# Designing a minibinder against an ArsR-family transcriptional regulator

The target is an ArsR-family DNA-binding transcriptional regulator from Micrococcales, or possibly one domain of it: MLIIASRVDVMNRLGRAMSDPTRSRILLTLLEAPAHPAELAEALGLTRSNVSNHLACLRDCGIAVAIPEGRQTRYEIADPHLSRALTALVDTTLAVNEDAPCLDPACSVPGCCETGAGA

The starting design is a 94-residue minibinder: ENTFEDKDGNIITADYEPFGSEYNNIIVEIFDIEMDGKEYFMAFFYDKKTDTLSLIEADDGLDMEYIFAKGLESQLEKYKDEPAVKALKKYFLN

Predicted structure:
Amino acid sequence: MLIIASRVDVMNRLGRAMSDPTRSRILLTLLEAPAHPAELAEALGLTRSNVSNHLACLRDCGIAVAIPEGRQTRYEIADPHLSRALTALVDTTLAVNEDAPCLDPACSVPGCCETGAGA
Amino acid sequence: ENTFEDKDGNIITADYEPFGSEYNNIIVEIFDIEMDGKEYFMAFFYDKKTDTLSLIEADDGLDMEYIFAKGLESQLEKYKDEPAVKALKKYFLN
Repeated sequence: MLIIASRVDVMNRLGRAMSDPTRSRILLTLLEAPAHPAELAEALGLTRSNVSNHLACLRDCGIAVAIPEGRQTRYEIADPHLSRALTALVDTTLAVNEDAPCLDPACSVPGCCETGAGA
Repeated sequence: ENTFEDKDGNIITADYEPFGSEYNNIIVEIFDIEMDGKEYFMAFFYDKKTDTLSLIEADDGLDMEYIFAKGLESQLEKYKDEPAVKALKKYFLN
């Protein structure tokens, strides 16, 4: 049974999805067009197992939906509002300092500086 | 052993990755297949909430039913009580 997530829940689910660099690359590729797992793996230089695992996370979070197409499954962003929001988000310019400690081990913000949290 | 010979004499190795990934509601079932020196892939989503299995993908040229029967069914017996494995068996039984 599917339920409608609260606004806070939406924000949290998106944050968890985007916190992994590989999953972010997959999400941005889907933003350009729906895709099959094999297409994502090829385009991004990822293993098919890795892509399949990240797509499971995106599906479980409600961010992507799976559409059966014969022996393949096409994935797409679940909601047009989300597509528009992600487009606006990636158009944002961040002036970053490469030495800035966003990924600093001393950072106390939960989830902020963690990497490679994939399955 | 997970290696067998097909009807054309090709050596096929089929490996089941037990519960490739597990999330709150989804289990990913991953199968890595080597046929004639080339690697092939098939994978399934199992949805715990609905008790349904759906195909993520299967490479062209795979006889999934044959590979299941010859290479995978015995490997899955060890996990026969897992809901995802029960769903896999139903999927291939039609």

The target site is largely helical. Small and polar residues (S49, S52, N53, A56 and C57) lie among charged ones, including R16, R48, R59 and D60. Alongside, a loop carrying R71 leads into a strand with T73 and Y75. All structures and effects on binding here are computed, so treat them as plausible guesses rather than measurements.

## Round 1: F45E

The starting design is our working design, and its placement on the target is too uncertain to assign contacts. This swap replaces F45, on binder strand 4, with glutamate. The predicted effect is negative, and with the variant also unplaced, no contact explains why.

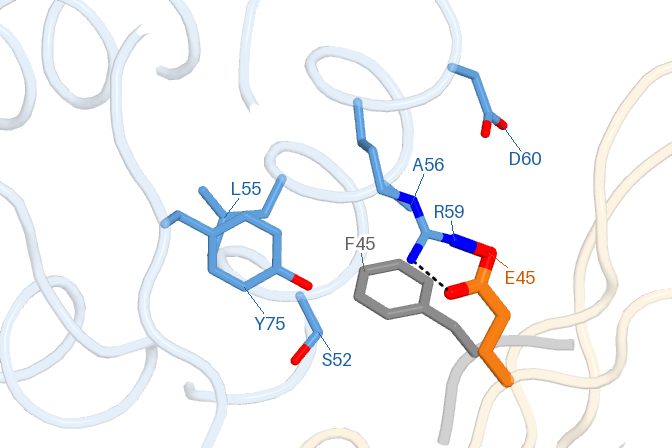
F45E, with the old side chain in gray, the new one in orange and target residues, including A56, R59 and Y75, in blue. The close-ups each come from a single predicted structure, whose polar contacts are dashed; the description keeps to bonds found in a majority of the models.

## Round 2: S21T, N25R, L55T and L62R

Binder loop residues S21, N25 and L62 change together with L55 on strand 5; none has assignable contacts. The set is predicted to weaken binding. It adds positive charge against an arginine-rich site, which may be unhelpful, but the docking stays uncertain and no single swap can be blamed.

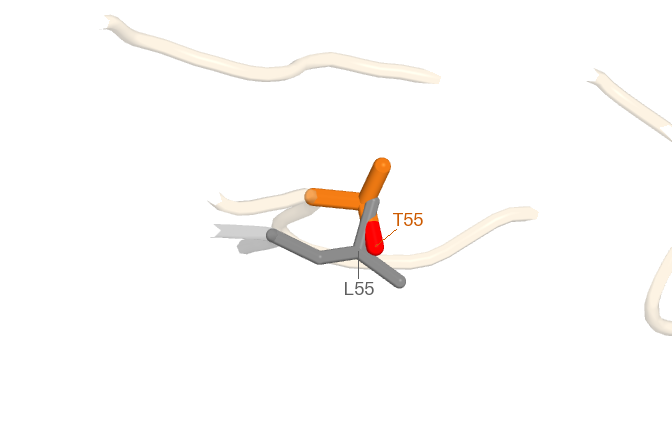
L55T with the designs superposed and no target residue near enough to draw.

## Round 3: L55A

Binder L55, still without known partners, is trimmed to alanine. This is predicted to destabilize the complex. There is again no reliable placement from which to read a cause.

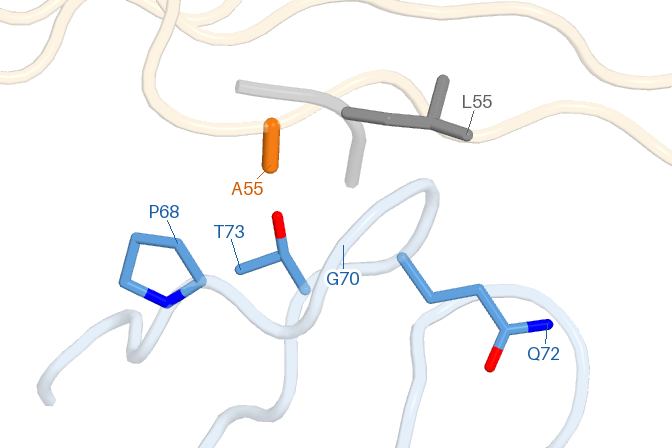
L55A with the designs superposed, near target P68, G70, Q72 and T73.

## Round 4: Y23F

This swap removes the hydroxyl from Y23, a binder loop residue with no defined contacts. The modelled interface improves, and Y23F enters the working design. The binder now has a credible placement, with F23 grazing target N53 and C57. A wholly nonpolar ring may be easier to accommodate there, though such light contacts hardly explain the gain.

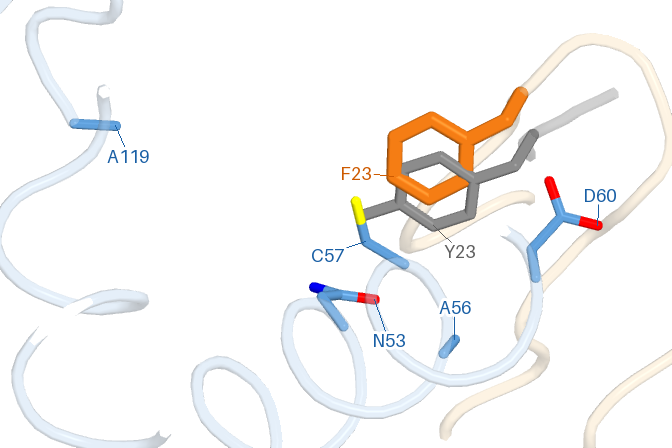
Y23F near target N53, A56, C57 and D60.

## Round 5: D60M

The binder's own D60, in a loop that brushes target R71, becomes methionine. The modelled interface deteriorates sharply, and the placement becomes uncertain. An acid near that arginine probably supplies more attraction than the light contact suggests.

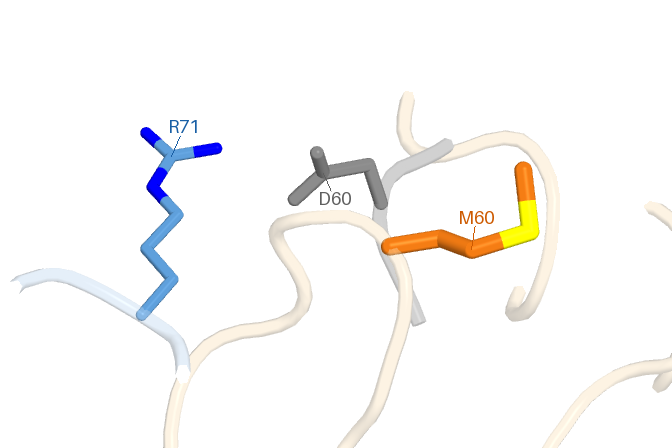
Binder D60M beside target R71.

## Round 6: I56V

Binder I56, on strand 5, rests against target S52 and has a backbone hydrogen bond to target T73. Shortening it to valine is predicted to weaken binding. No dependable docking remains, so in this background the extra carbon may help seat the strand.

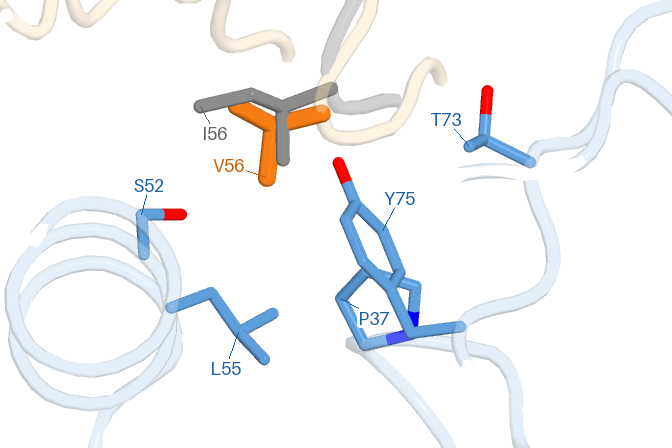
I56V among target P37, S52, T73 and Y75.

## Round 7: F23I

Isoleucine replaces binder F23, the ring lightly touching target N53 and C57. The predicted effect is negative, and the new contacts cannot be assigned. Since phenylalanine outdoes both tyrosine and isoleucine, the position seems to favor a flat ring without a polar tip.

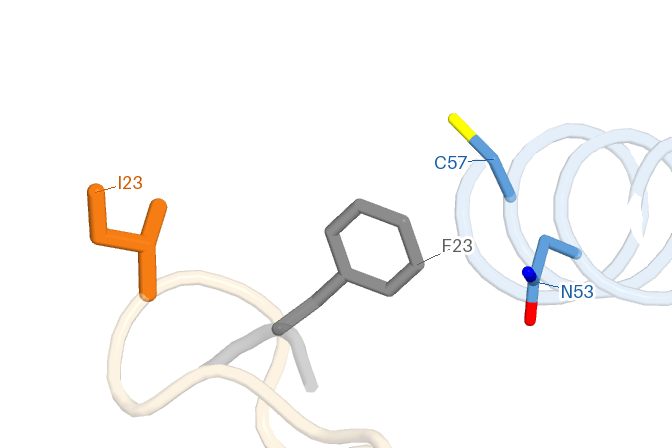
F23I, superposed on the working design, beside target N53 and C57.

## Round 8: F45D

Binder F45, which now lies against target A56 and R59, becomes aspartate. The swap is predicted to destabilize the complex severely, leaving no clear binding geometry. An acid could in principle pair with target R59, but in this setting that apparently cannot replace the ring's packing.

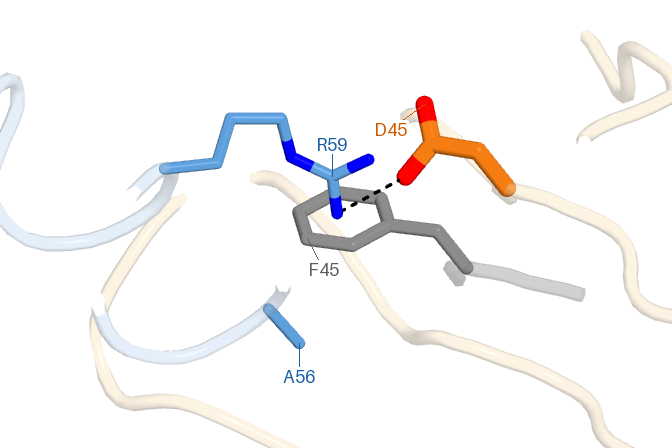
F45D beside target A56 and R59.

## Round 9: I26L

On strand 3, binder I26 packs against target A56 and D60. With its isomer leucine in place, the modelled interface deteriorates and the docking becomes unreliable. Shape probably matters here, as may the preference of β-branched residues for strands.

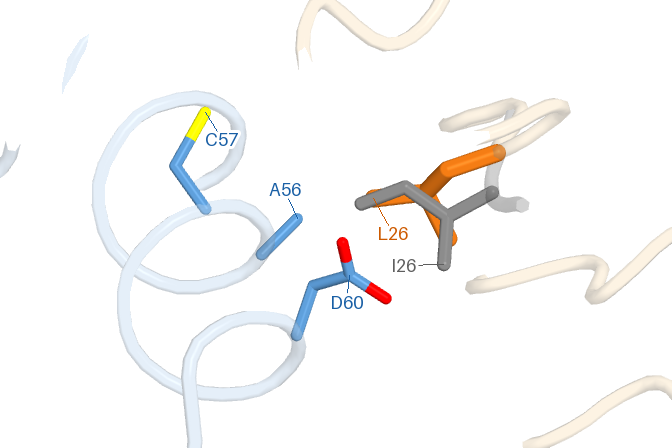
I26L near target A56, C57 and D60.

## Round 10: S21A

Binder S21, a loop residue leaning on target N53, loses its hydroxyl. This is predicted to weaken binding. The hydroxyl may help organize the loop or suit its polar neighbor, but the variant is too poorly placed to tell.

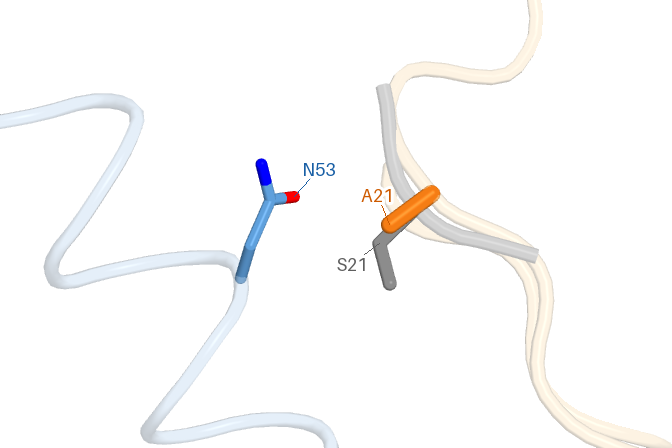
S21A beside target N53.

## Round 11: I30Q

Binder I30, on strand 3, sits against target S49 and is swapped for glutamine. Predicted binding is essentially unchanged, so the working design keeps isoleucine. Q30 retains the packing and hydrogen-bonds to target S49 and N53, while binder D60 settles against target R71. The new bonds may only repay the cost of stripping water from a flexible amide.

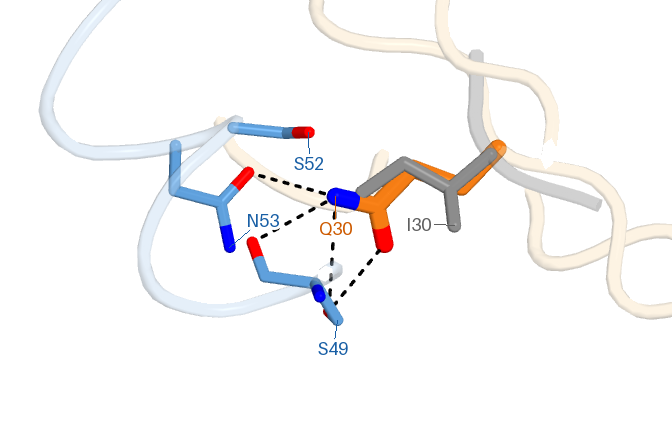
I30Q with target S49, S52 and N53.

## Round 12: S21N, F45V, E57K and D60L

Before these swaps, binder S21 touches target N53, F45 meets target A56 and R59, and binder D60 grazes target R71. Binder E57, on strand 5, packs against target P37 and forms a salt bridge with target R48.

The predicted effect is strongly negative, with no trustworthy placement. Removing acids near arginines, and turning one into lysine, is a plausible cause, though the swaps cannot be separated.

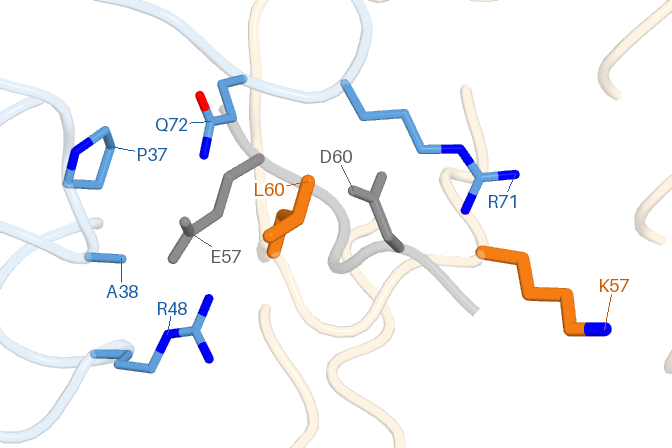
E57K and D60L, superposed on the working design, near target P37, R48 and R71.

## Round 13: I56L

Leucine now replaces binder I56, which contacts target S52 and T73. The swap is predicted to destabilize the complex, and the docking is again ill-defined. Together with the valine result, this suggests that the current arrangement depends on isoleucine's particular shape.

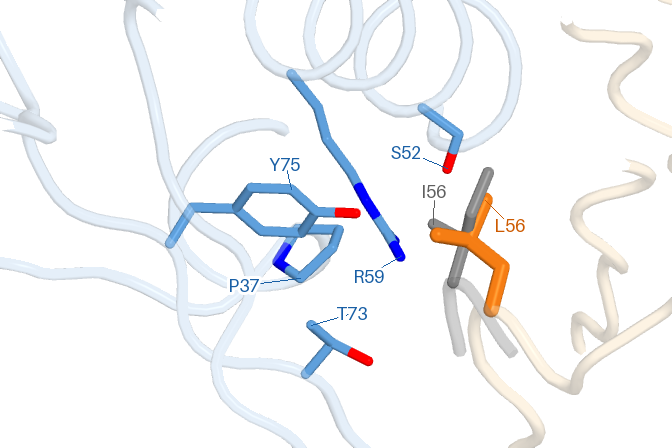
I56L among target P37, S52, R59, T73 and Y75.

## Round 14: E17D, F41Y, E57K and A58V

Binder E17, on strand 2, skims target S49, and F41, on strand 4, lies against target R48, S49 and S52. On binder strand 5, E57 pairs with target R48, and A58 bonds backbone to backbone with target R71.

The modelled interface deteriorates badly, leaving no readable contacts. Both sets containing E57K fare poorly, consistent with repulsion from target R48, but neither isolates it.

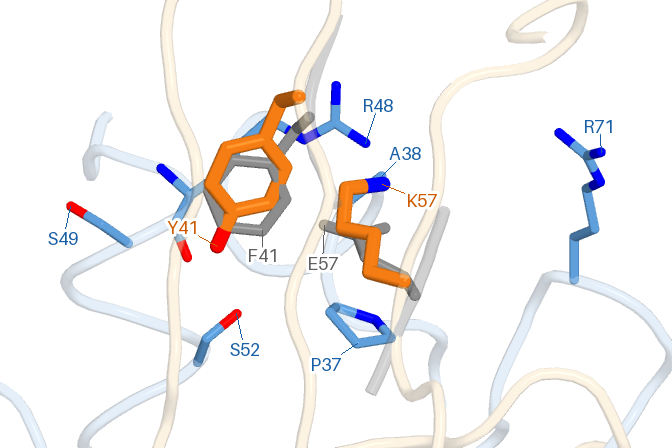
E57K and F41Y, superposed on the working design, near target P37, R48, S49 and S52.

## Round 15: N24G, I30N, F45D and I56V

Binder loop residue N24 has no persistent partner. Of the other binder residues, I30 touches target S49, F45 touches target A56 and R59, and I56 meets target S52 and T73.

The combination is predicted to strengthen binding greatly, and all four swaps join the working design. G24 makes a backbone hydrogen bond to target D60. N30 stays against target S49 and hydrogen-bonds to target S52 and N53. D45 forms a salt bridge with target R59, while V56 packs against target P37 and pairs its backbone with that of target T73. Elsewhere in the binder, F19 reaches target C57, S21 packs against and hydrogen-bonds to target D60, and I26 leaves target A56.

F45D and I56V were each unfavorable alone, so context appears to matter. Perhaps glycine lets the loop turn closely around target D60, reseating the sheet so that shorter side chains fit. No individual swap can take the credit.

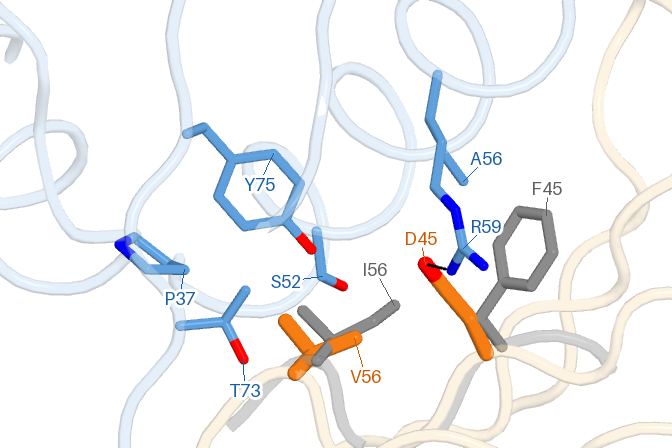
I56V and F45D with target P37, S52, A56, R59 and T73.

## Round 16: F19L

Binder F19, on strand 2, covers target N53 and C57. Changing it to leucine is predicted to weaken binding markedly. L19 holds no lasting contact, binder S21 lets go of target D60, and binder E22 loses its backbone hydrogen bond to target R16. Binder F23 picks up target N53, evidently too little to compensate. The F19 ring probably braces the adjoining loop.

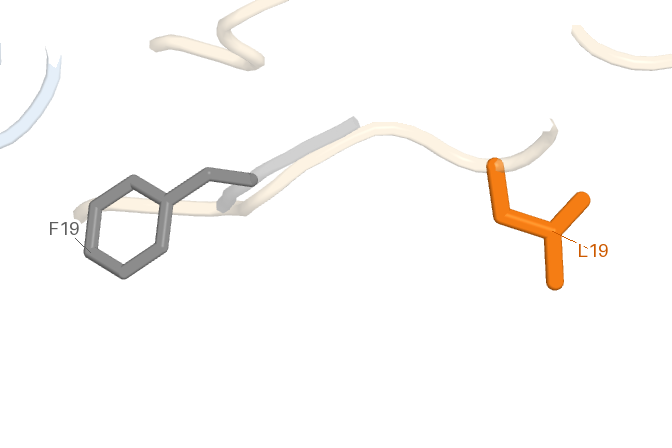
F19L with the designs superposed and no target residue within drawing distance.

## Round 17: E22R, L55M, A58R and M64F

Binder loop residue E22 forms a salt bridge with target R23 and also contacts target R16 and C57. Binder L55 and A58 engage the target's R71–T73 segment, and M64, on binder helix 1, just reaches target R71.

The predicted effect is heavily negative. R22 merely brushes target A119, M55 lacks the bond to target T73, R58 keeps only part of the backbone bonding to target R71, and F64 has no stable partner. Binder F19 leaves target C57 and S21 leaves target D60, while new contacts appear at target S49 and S52. Arginines facing a basic surface may push the binder askew, although the individual effects are unresolved.

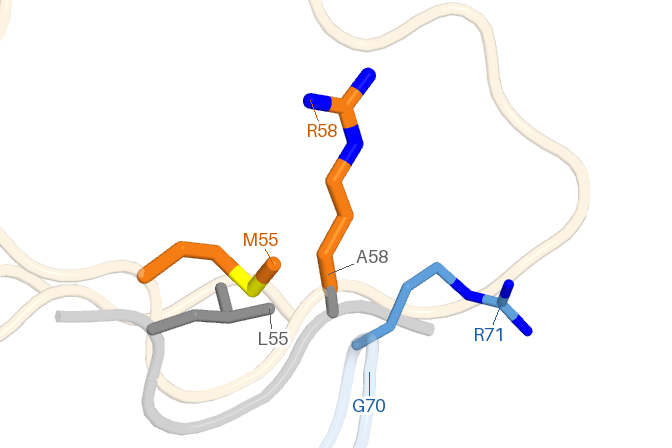
L55M and A58R beside target G70 and R71.

## Round 18: K78A

Alanine replaces K78, a binder loop residue with no regular target contact. The predicted effect is neutral, and the swap is not carried forward. A78 finds no partner either, as expected for a position outside the interface.

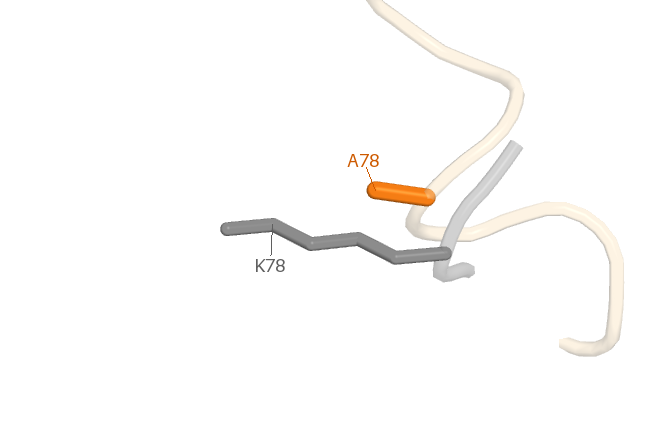
K78A, with no target residue close enough to show.

## Round 19: F23N, G24K, D45E and E65I

Binder F23 now nestles among target R13, R16, C57, D60 and C61. Binder G24 bonds to target D60, D45 pairs with target R59, and E65, on binder helix 1, has no consistent partner.

These swaps are predicted to destabilize the complex substantially. N23 disengages, K24 only skims target C57 and D60, and binder S21 and E22 lose their hydrogen bonds to target D60 and R16, respectively. E45 keeps the salt bridge and adds a hydrogen bond to target Y75, while I65 remains unengaged. The losses cluster in the loop, which points to F23N, G24K or both without proving it.

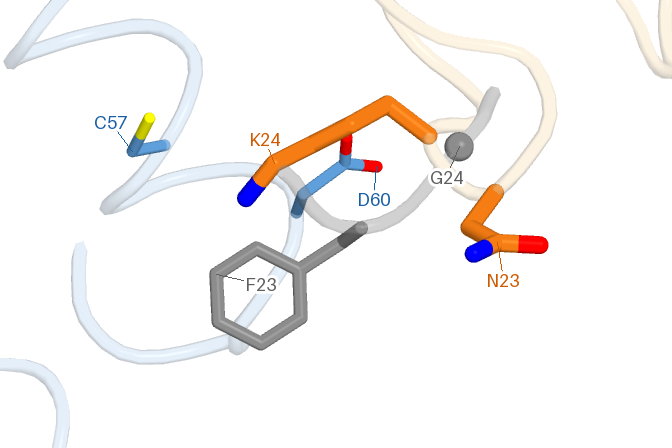
F23N and G24K with the designs superposed, near target C57 and D60.

## What this target wants from a binder

The best design is the one from round 15, carrying Y23F, N24G, I30N, F45D and I56V. It is confidently placed and is predicted to bind far better than the start.

Its sequence is: ENTFEDKDGNIITADYEPFGSEFGNIIVENFDIEMDGKEYFMAFDYDKKTDTLSLVEADDGLDMEYIFAKGLESQLEKYKDEPAVKALKKYFLN

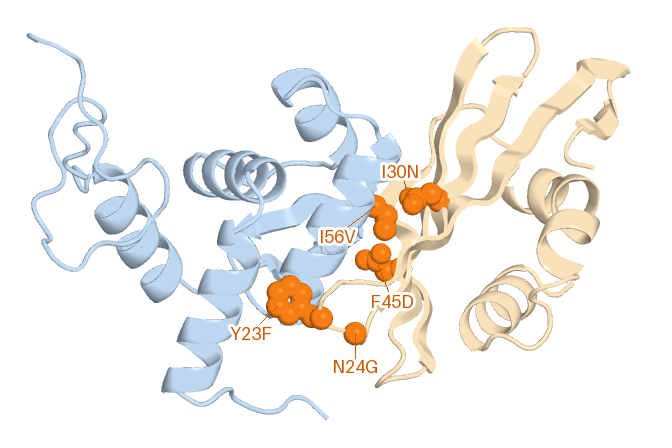
The whole final complex, with the target pale blue, the binder pale orange and side chains that differ from the start as orange spheres.

The predictions favor a binder segment, residues 19–26, that wraps around target C57 and D60. It does best with phenylalanine at 19 and 23, where the aliphatic replacements tried fall short. Binder S21, G24, N25 and I26 surround target D60 with side-chain and backbone hydrogen bonds, an arrangement that appears to suit serine at 21, glycine at 24 and isoleucine at 26.

Across the binder's sheet, the favored design matches polar groups to polar partners: N30 to target S52 and N53, and D45 and S54 to target R59. Binder V28 and F41 supply packing nearby. Binder strand 5 pairs with the backbone of target R71 and T73, with a β-branched residue at 56. Acids complete that edge, with binder E57 and D59 meeting target R48, and binder D60 meeting target R71.

The predictions argue against removing the rings at binder positions 19 and 23 or the acid at 60. They also disfavor positive charge near the target's arginines, though that evidence comes only from combined swaps. Binder D45 and V56 are favored only as part of the set with G24 and N30, so those four are best kept together.